# Antibody Recognition of an ArsR-Family Regulator

The target was an ArsR-family transcriptional regulator from Bacillales.

Target sequence: METSNTAQLELIVREQLRGCSPIFLALADPIRQDIIMMLTKHETLNVAQITERSPMSRSAISHHLKILRQAGLITSNKIGTEIYYELDIEDSVAQLQAFLATTEQILTLKTP

Starting antibody Fv, numbered sequentially along each chain: VH: EVQLVESGGGLVQPGGSLRLSCAASGFTITLRSIHWVRQAPGKGLEWVASIYPLGGDTYYADSVKGRFTISADTSKNTAYLQMNSLRAEDTAVYYCARRDIPNVLAYWGQGTLVTVSS VL: DIQMTQSPSSLSASVGDRVTITCRASQSISYFLAWYQQKPGKAPKLLIYSADKLESGVPSRFSGSRSGTDFTLTISSLQPEDFATYYCQQNYDYPLTFGQGTKVEIK

This is the structural model for those sequences.
Amino acid sequence: METSNTAQLELIVREQLRGCSPIFLALADPIRQDIIMMLTKHETLNVAQITERSPMSRSAISHHLKILRQAGLITSNKIGTEIYYELDIEDSVAQLQAFLATTEQILTLKTP
Amino acid sequence: EVQLVESGGGLVQPGGSLRLSCAASGFTITLRSIHWVRQAPGKGLEWVASIYPLGGDTYYADSVKGRFTISADTSKNTAYLQMNSLRAEDTAVYYCARRDIPNVLAYWGQGTLVTVSS
Amino acid sequence: DIQMTQSPSSLSASVGDRVTITCRASQSISYFLAWYQQKPGKAPKLLIYSADKLESGVPSRFSGSRSGTDFTLTISSLQPEDFATYYCQQNYDYPLTFGQGTKVEIK
Repeated sequence: METSNTAQLELIVREQLRGCSPIFLALADPIRQDIIMMLTKHETLNVAQITERSPMSRSAISHHLKILRQAGLITSNKIGTEIYYELDIEDSVAQLQAFLATTEQILTLKTP
Repeated sequence: EVQLVESGGGLVQPGGSLRLSCAASGFTITLRSIHWVRQAPGKGLEWVASIYPLGGDTYYADSVKGRFTISADTSKNTAYLQMNSLRAEDTAVYYCARRDIPNVLAYWGQGTLVTVSS
Repeated sequence: DIQMTQSPSSLSASVGDRVTITCRASQSISYFLAWYQQKPGKAPKLLIYSADKLESGVPSRFSGSRSGTDFTLTISSLQPEDFATYYCQQNYDYPLTFGQGTKVEIK
């Protein structure tokens, strides 16, 4: 008979995993991975600057930026007529860390 | 709540050294550039140095280049300003600040006083 | 390097006055300009970013505008708590540079 603590943790981890799904989907694409890596190296970039560093068209880059922004991995600021992007991953990292921490607790409790 | 707390100021002789610390809380310094800005008594604001911890980029005012080194220890969530070969004109209150929009200083510490005097 | 020429260096005004402070950049900086308020013994406080955008929590009597390389901070009706020193700062390129400041004093 499992303890109620283990059953509660399994409900929590299921919700945590589902909350992380948008992050996993956004980062699965190699182009979006490359954009993230550009923004780790360069604190902020606009669409033209990202496009210069990519084999993709400007419209394709804009599409990928929208997906990353909707997933909560980047943020944008309009300055004059240009839109600038930067990493905004702190909440996403916290969600992933929480999911992994709960998973580890479950594994520890189920280990004889 | 975002907070920045400077420490390490004090009285030092010309040619001496000090290390200033900027302890951050309420955010991780890894993703946001940290800036040092100083203000000599009765004078205006002067930018000194900046670091973007994740990318590793550092920038310095000409007046301090070669003498000051900005660094960050992301494991301690703290930025540092190592000040060597100090001169009387380095006497100032030193603020650390964090940007919100690139290079716009939205969050400031309360400052630490450095006095360079014989 | 980008020079920021701020004027006036000081001004005297009464509560309720409209106050205008100007900064001129030595080259185009687009909208990359911020305005700060500093009271004696305190750290600077951000008022305006991106030339004309009001920082959260800043009273609406403060506004910023841009015409080419000329930037203006306006206080529409000066309040007792607005007596302070004001600085512009360009955030376009390193080295980051500030105007020399404008001290706003009670008349």

All structures and binding outcomes here were predicted by computer, not measured.

## CDR-H2, CDR-L1 and CDR-H3

The first mutant combined heavy-chain Y52P with light-chain S30Y. Y52 had rested on target T40 and E43 and hydrogen-bonded to the backbone of target L39 and T40, while S30 had no stable partner. The pair was predicted to stabilize the complex and became the incumbent. In a shifted pose, P52 only grazed the target, but Y30 lay against target G80 and Y84 and hydrogen-bonded to target T81. Heavy-chain R32 also gained a salt bridge to target E90. Tyrosine's reach and the new pose may both have helped.

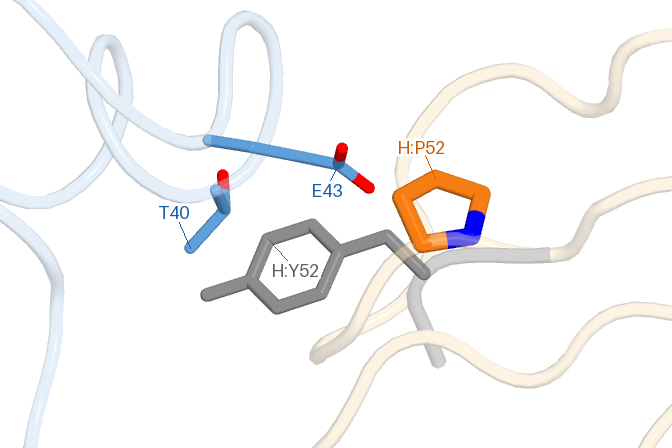
Heavy-chain Y52P near target T40 and E43, with the old binder laid onto the new pose (old side chain gray, new orange, target residues blue). These views use one predicted model apiece and draw its polar contacts as dashes; the text follows the consensus of the predictions, so the two can differ.

Heavy-chain D100E/I101N/P102L altered residues that had, respectively, brushed target E86, leaned on target T75, E86 and D88, and touched target N77. Predicted affinity was essentially unchanged, and the incumbent stayed. E100 had no lasting partner and N101 kept only E86, while L102 met target I79 and formed a backbone hydrogen bond to E86. Gains and losses may have cancelled.

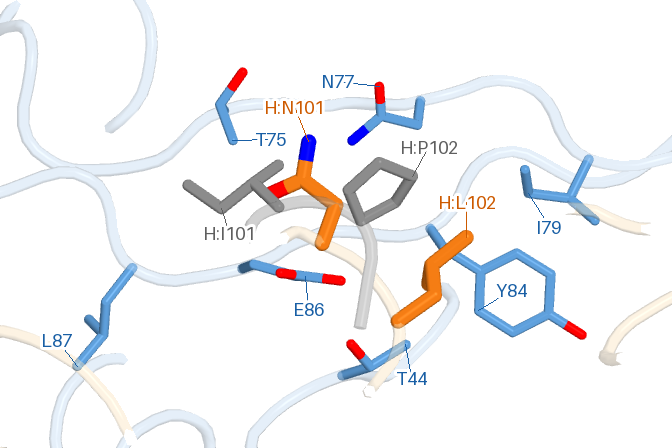
Heavy-chain I101N/P102L near target T75, N77, I79 and E86.

## CDR-H1 and the target helix around E90

Heavy-chain T28A was paired with light-chain Y30F. T28 had made a backbone hydrogen bond to target E90, and Y30 had engaged target G80, T81 and Y84. This mutant was predicted to bind far more weakly, with no reliable pose. Both substitutions removed a hydroxyl, and phenylalanine could not have made tyrosine's side-chain hydrogen bonds, but the responsibility could not be divided.

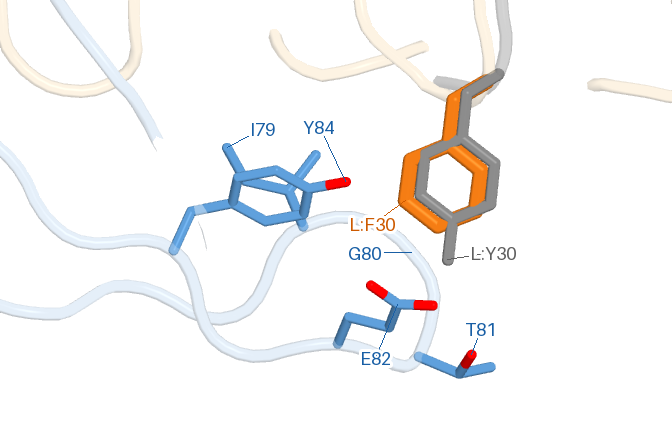
Light-chain Y30F laid onto the earlier pose, near target G80, T81 and Y84.

Heavy-chain T28L/D57S/P102L changed the residue bonded to target E90, a marginal contact with target K41, and the proline against target N77. The combination was expected to reduce affinity sharply, and its placement was uncertain. P102L had been tolerated in other company, suggesting that the trouble lay with the other substitutions or the combination.

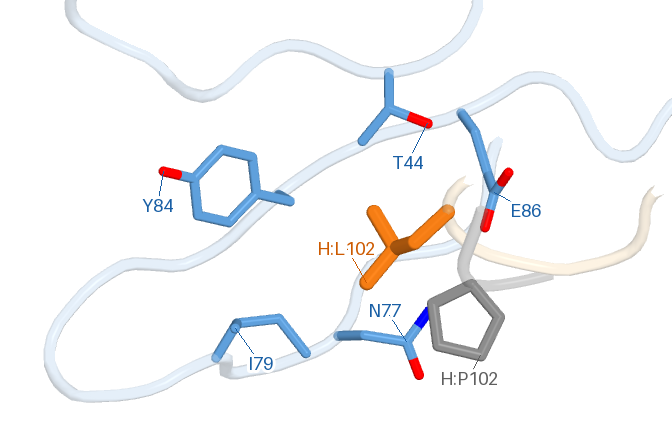
Heavy-chain P102L near target N77, I79 and E86.

Next came heavy-chain R32K with light-chain N91D. R32 had formed the salt bridge to target E90, whereas N91 had no regular contact. The pair was predicted to destabilize the complex severely, leaving no dependable structure. Lysine retains the charge but lacks arginine's broad hydrogen-bonding guanidinium group, and the added aspartate might have been unwelcome near an acidic target surface.

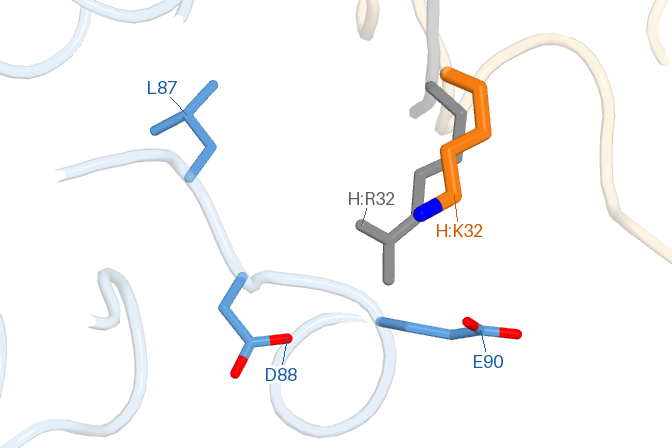
Heavy-chain R32K near target L87, D88 and E90.

## CDR-H3 and the target strands

In heavy-chain I101N/N103G, the isoleucine had lain against target T75, E86 and D88, and the asparagine had touched target T44 and bonded through its backbone to target E86. The mutant was predicted to bind more tightly and became the incumbent. N101 still met T75 and E86, and G103 kept the backbone bond. No contact was added, but a polar residue may have suited these acidic surroundings, and glycine may have eased the loop's conformation.

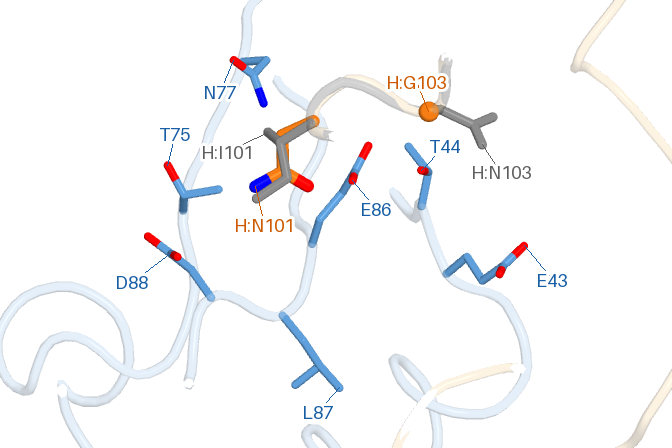
Heavy-chain I101N/N103G near target T44, T75, E86 and D88.

Heavy-chain L31I/Y59M was combined with light-chain Y30I. L31 had nestled against target I89, E90 and V93, Y59 had skimmed target K41, and Y30 had engaged target G80, T81 and Y84. A large loss of affinity was predicted. I31 kept leucine's partners, M59 lost contact, and heavy-chain T28 no longer bonded to E90. I30 merely brushed Y84, making the loss of tyrosine's ring and hydrogen bonds a plausible cause.

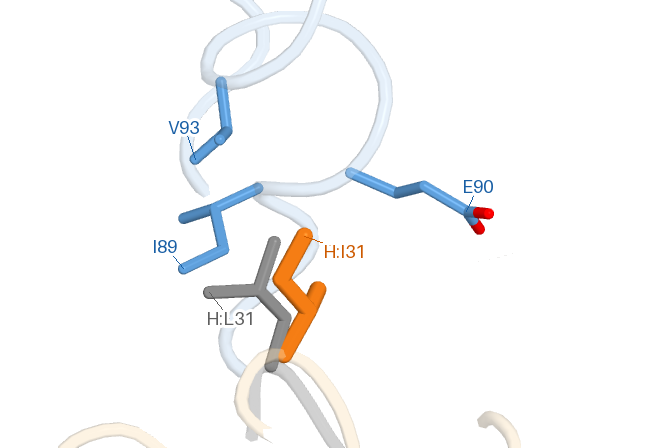
Heavy-chain L31I near target I89, E90 and V93.

Heavy-chain T28L/D100E/P102Y revisited the backbone bond to target E90, the faint contact with target E86, and the proline on target N77. It was expected to enhance affinity and became the incumbent. L28 and E100 touched the target only lightly, and heavy-chain N101 loosened its contacts. Y102, however, covered N77 and target I79 and made a backbone hydrogen bond to E86. Replacing proline frees a backbone NH, which may have contributed, although no substitution was isolated. The bond from T28 was evidently dispensable here.

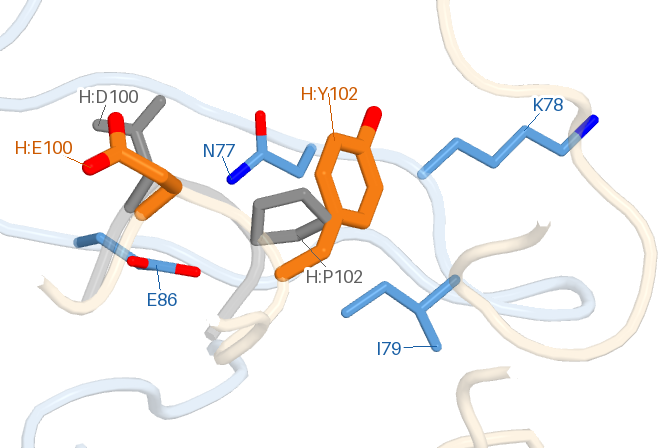
Heavy-chain P102Y/D100E near target N77, K78, I79 and E86.

Heavy-chain G55S/Y102L/A106K replaced that tyrosine, on target N77, I79 and E86, and two residues without persistent contacts. The complex was predicted to be about as stable, so the incumbent remained. L102 reproduced the tyrosine's contacts, while S55 and K106 found none. An aromatic ring thus seemed unnecessary at heavy-chain position 102.

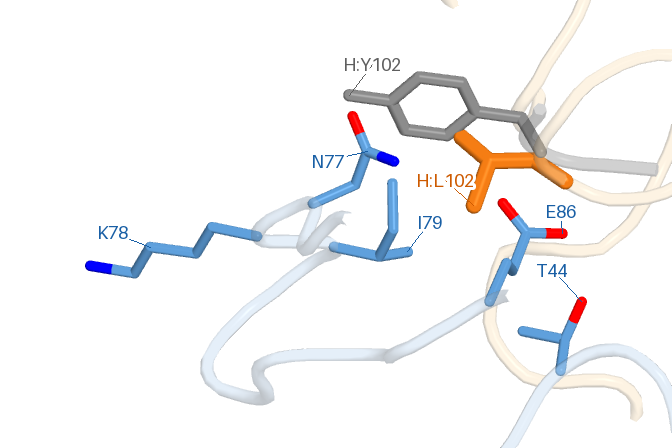
Heavy-chain Y102L near target N77, I79 and E86.

## The light-chain loops and their heavy-chain neighbors

Heavy-chain F27S accompanied light-chain Y30R. F27 had grazed target E90, and Y30 had covered target I79 and G80 while bonding to target T81. The mutant was predicted to bind more weakly. S27 hydrogen-bonded to E90, R30 reached target E82 and Y84, and heavy-chain R32 switched from E90 to target D88. The new polar contacts apparently did not repay the loss of tyrosine's fit, or of any support F27 gave its own loop.

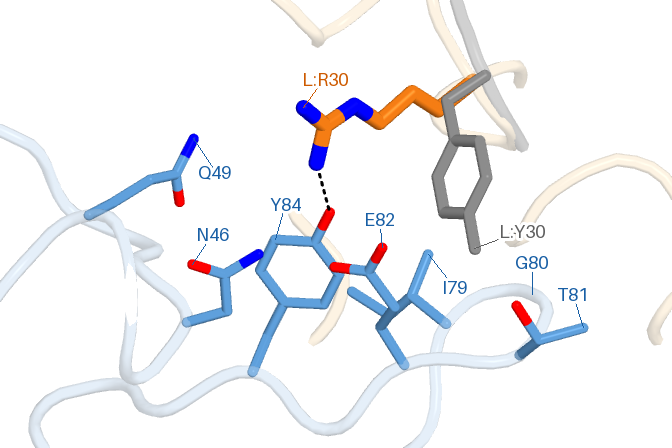
Light-chain Y30R near target I79, G80, T81, E82 and Y84.

Heavy-chain Y102L/A106K was then tried without G55S, again replacing the tyrosine on target N77, I79 and E86 and a noncontacting alanine. No appreciable change in affinity was predicted, and the incumbent was retained. L102 again preserved the contacts, so G55S had apparently mattered little. In both mutants light-chain Y30 lost a hydrogen bond to target T81 without a net penalty, suggesting that its value went beyond that bond.

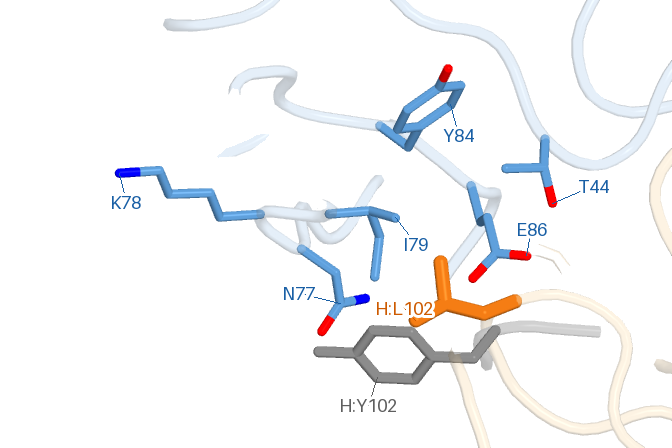
Heavy-chain Y102L near target N77, I79, Y84 and E86.

Heavy-chain R32Y was joined by light-chain Y30L/Y31F. R32 had paired with target E90, Y30 had engaged target I79, G80 and T81, and Y31 had rested on G80. These substitutions were predicted to destabilize the complex. Y32 offered E90 a neutral hydrogen bond in place of a salt bridge, and L30 only skimmed target Y84. Either loss could have outweighed the contact that F31 added with I79.

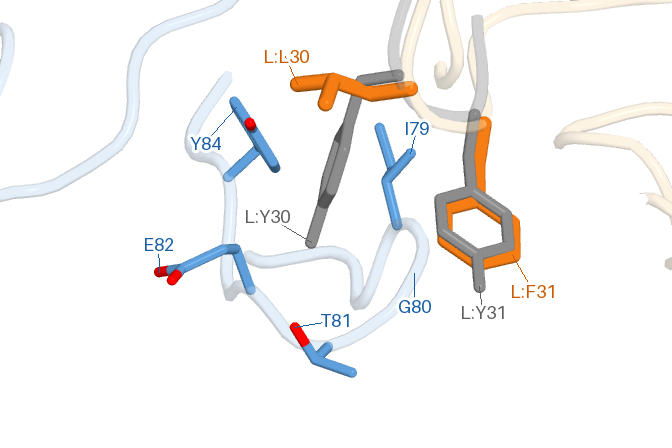
Light-chain Y30L/Y31F near target I79, G80, T81 and Y84.

Light-chain S50I/Y94F altered a serine at the fringe of target I79 and G80 and a tyrosine that lay against and hydrogen-bonded to target E43. The pair was expected to reduce affinity. I50 settled on I79, but F94 scarcely reached E43. Removing a hydroxyl from beside the carboxylate may have cost more than the nonpolar contact returned, though I50 could also have been unfavorable.

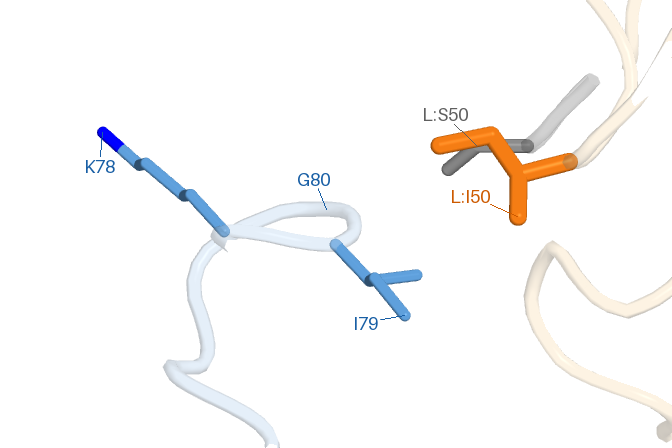
Light-chain S50I near target K78, I79 and G80.

Heavy-chain L54Y with light-chain F32M changed a leucine on target I89 and a phenylalanine set among target T44, I79 and Y84. Much weaker binding was predicted, and no trustworthy pose emerged. Tyrosine may have crowded I89, or flexible methionine may have filled the phenylalanine's site poorly.

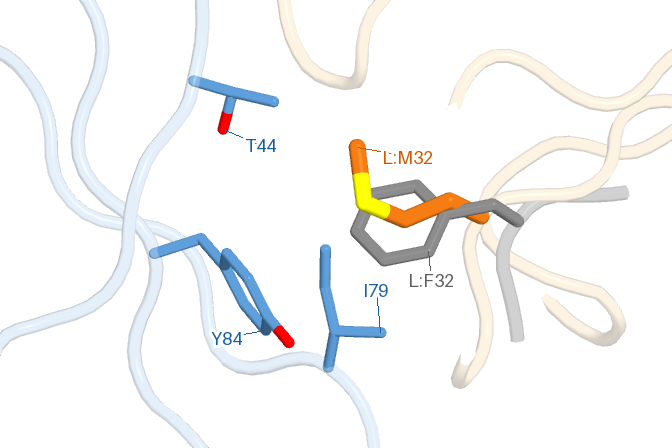
Light-chain F32M near target T44, I79 and Y84.

## The acidic residues and the nonpolar patches

Heavy-chain R32K/R99N/N101R replaced the arginine bridging to target E90, the arginine bridging to target E43 and E86, and an asparagine loosely adjoining target T75, N77 and E86. It was predicted to destabilize the complex greatly and could not be placed reliably. N99 could not form salt bridges, and a new arginine nearby did not compensate, suggesting that the location of the charge mattered.

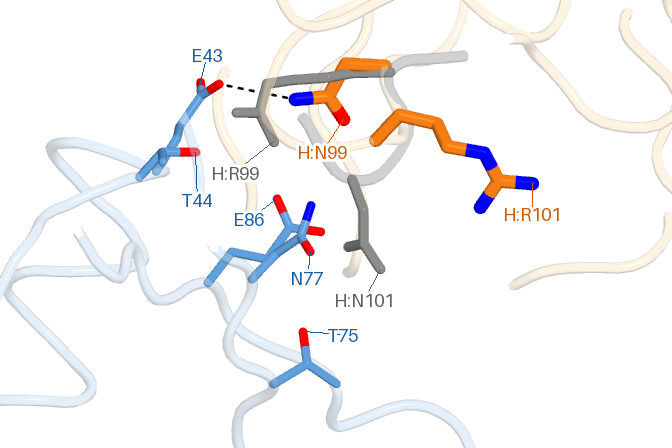
Heavy-chain R99N/N101R near target E43, T44, N77 and E86.

Heavy-chain P53I/L54M was combined with light-chain Y94H. P53 had brushed target T40, L54 had rested on target I89, and Y94 had bonded to target E43. Predicted affinity hardly moved, and the incumbent stood. I53 reached target T40, L87 and I89, and M54 met T40 and I89, while H94 largely withdrew from E43. Broader nonpolar packing may have offset the lost hydrogen bond.

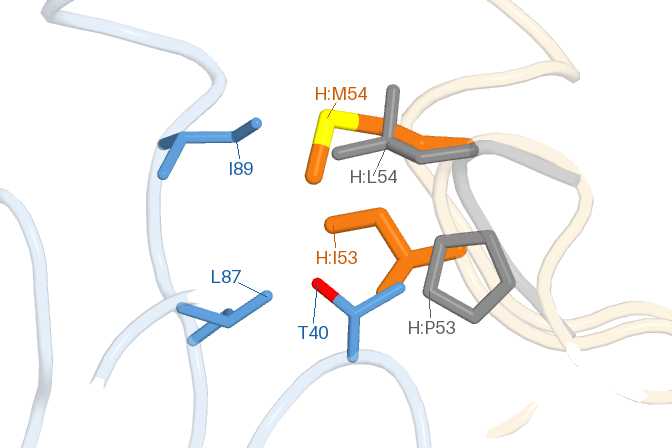
Heavy-chain P53I/L54M near target T40, L87 and I89.

Heavy-chain G55S with light-chain E55Q involved residues that had no consistent target partner. The mutant was predicted to bind about as tightly and did not displace the incumbent. S55 just reached target T40 and Q55 stayed clear, as might be expected of peripheral positions.

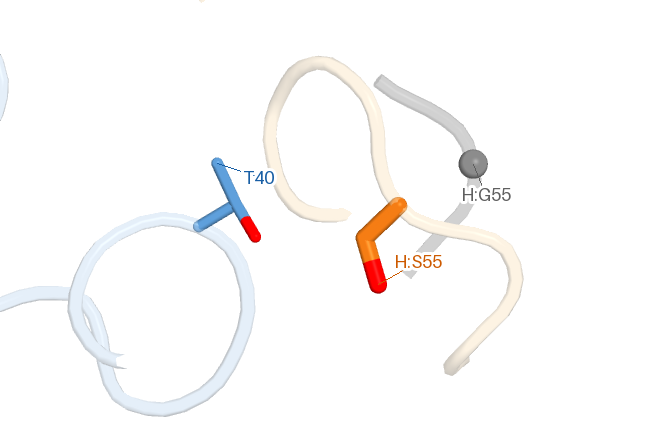
Heavy-chain G55S near target T40.

Heavy-chain L54I with light-chain F32G returned to the leucine on target I89 and the phenylalanine among target T44, I79 and Y84. The pair was expected to reduce affinity drastically, and no credible pose was found. Glycine would have left the ring's space empty. Since both mutants lacking F32 fared badly while L54M had been tolerated, the phenylalanine was the likelier cause, though it was never changed alone.

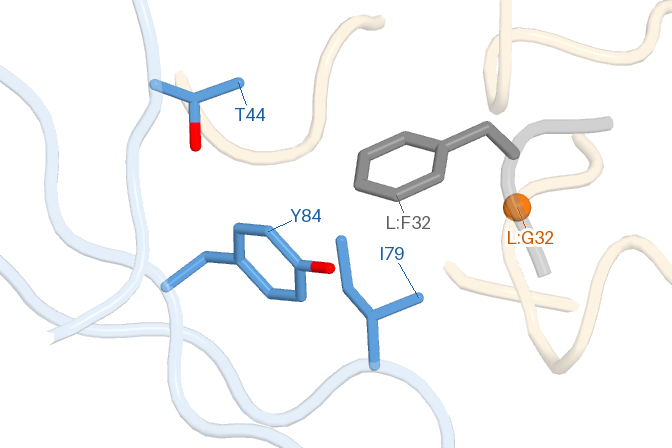
Light-chain F32G near target T44, I79 and Y84.

## What the target favored

The best design carried heavy-chain T28L/Y52P/D100E/I101N/P102Y/N103G and light-chain S30Y. It was predicted to bind far more tightly than the starting antibody, with moderate confidence in the modelled interface.

Its sequences were: VH: EVQLVESGGGLVQPGGSLRLSCAASGFLITLRSIHWVRQAPGKGLEWVASIPPLGGDTYYADSVKGRFTISADTSKNTAYLQMNSLRAEDTAVYYCARRENYGVLAYWGQGTLVTVSS VL: DIQMTQSPSSLSASVGDRVTITCRASQSIYYFLAWYQQKPGKAPKLLIYSADKLESGVPSRFSGSRSGTDFTLTISSLQPEDFATYYCQQNYDYPLTFGQGTKVEIK

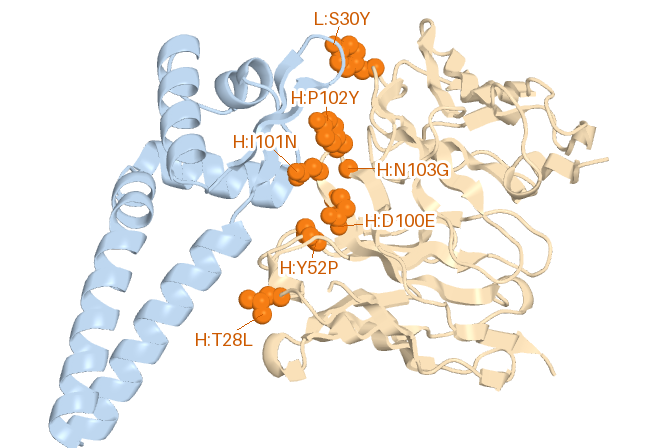
The final complex, with the target pale blue, the binder pale orange, and side chains that differ from the start shown as orange spheres.

The predictions favored meeting the target's glutamates with well-placed partners: heavy-chain R32 for target E90, heavy-chain R99 for target E43 and E86, and the hydroxyls of heavy-chain S33 and light-chain Y94 for E43. They also favored aromatic cover around target I79, with light-chain F32 extending to target T44 and Y84, and light-chain Y30 and Y31 lying over target G80, where Y30 could bond to target T81.

In CDR-H3, the preferred arrangement was N101 and G103 flanking a tyrosine or leucine that covered target N77 and I79 and bonded through its backbone to target E86. Nonpolar side chains at heavy-chain positions 31 and 54 suited target I89, with L31 also reaching target V93.

The predictions argued against replacing either arginine, even R32 with lysine, and against giving up light-chain Y30 or F32, while extra contacts elsewhere did not guarantee a gain. Because every mutant carried several substitutions, these preferences remained inferences from combinations.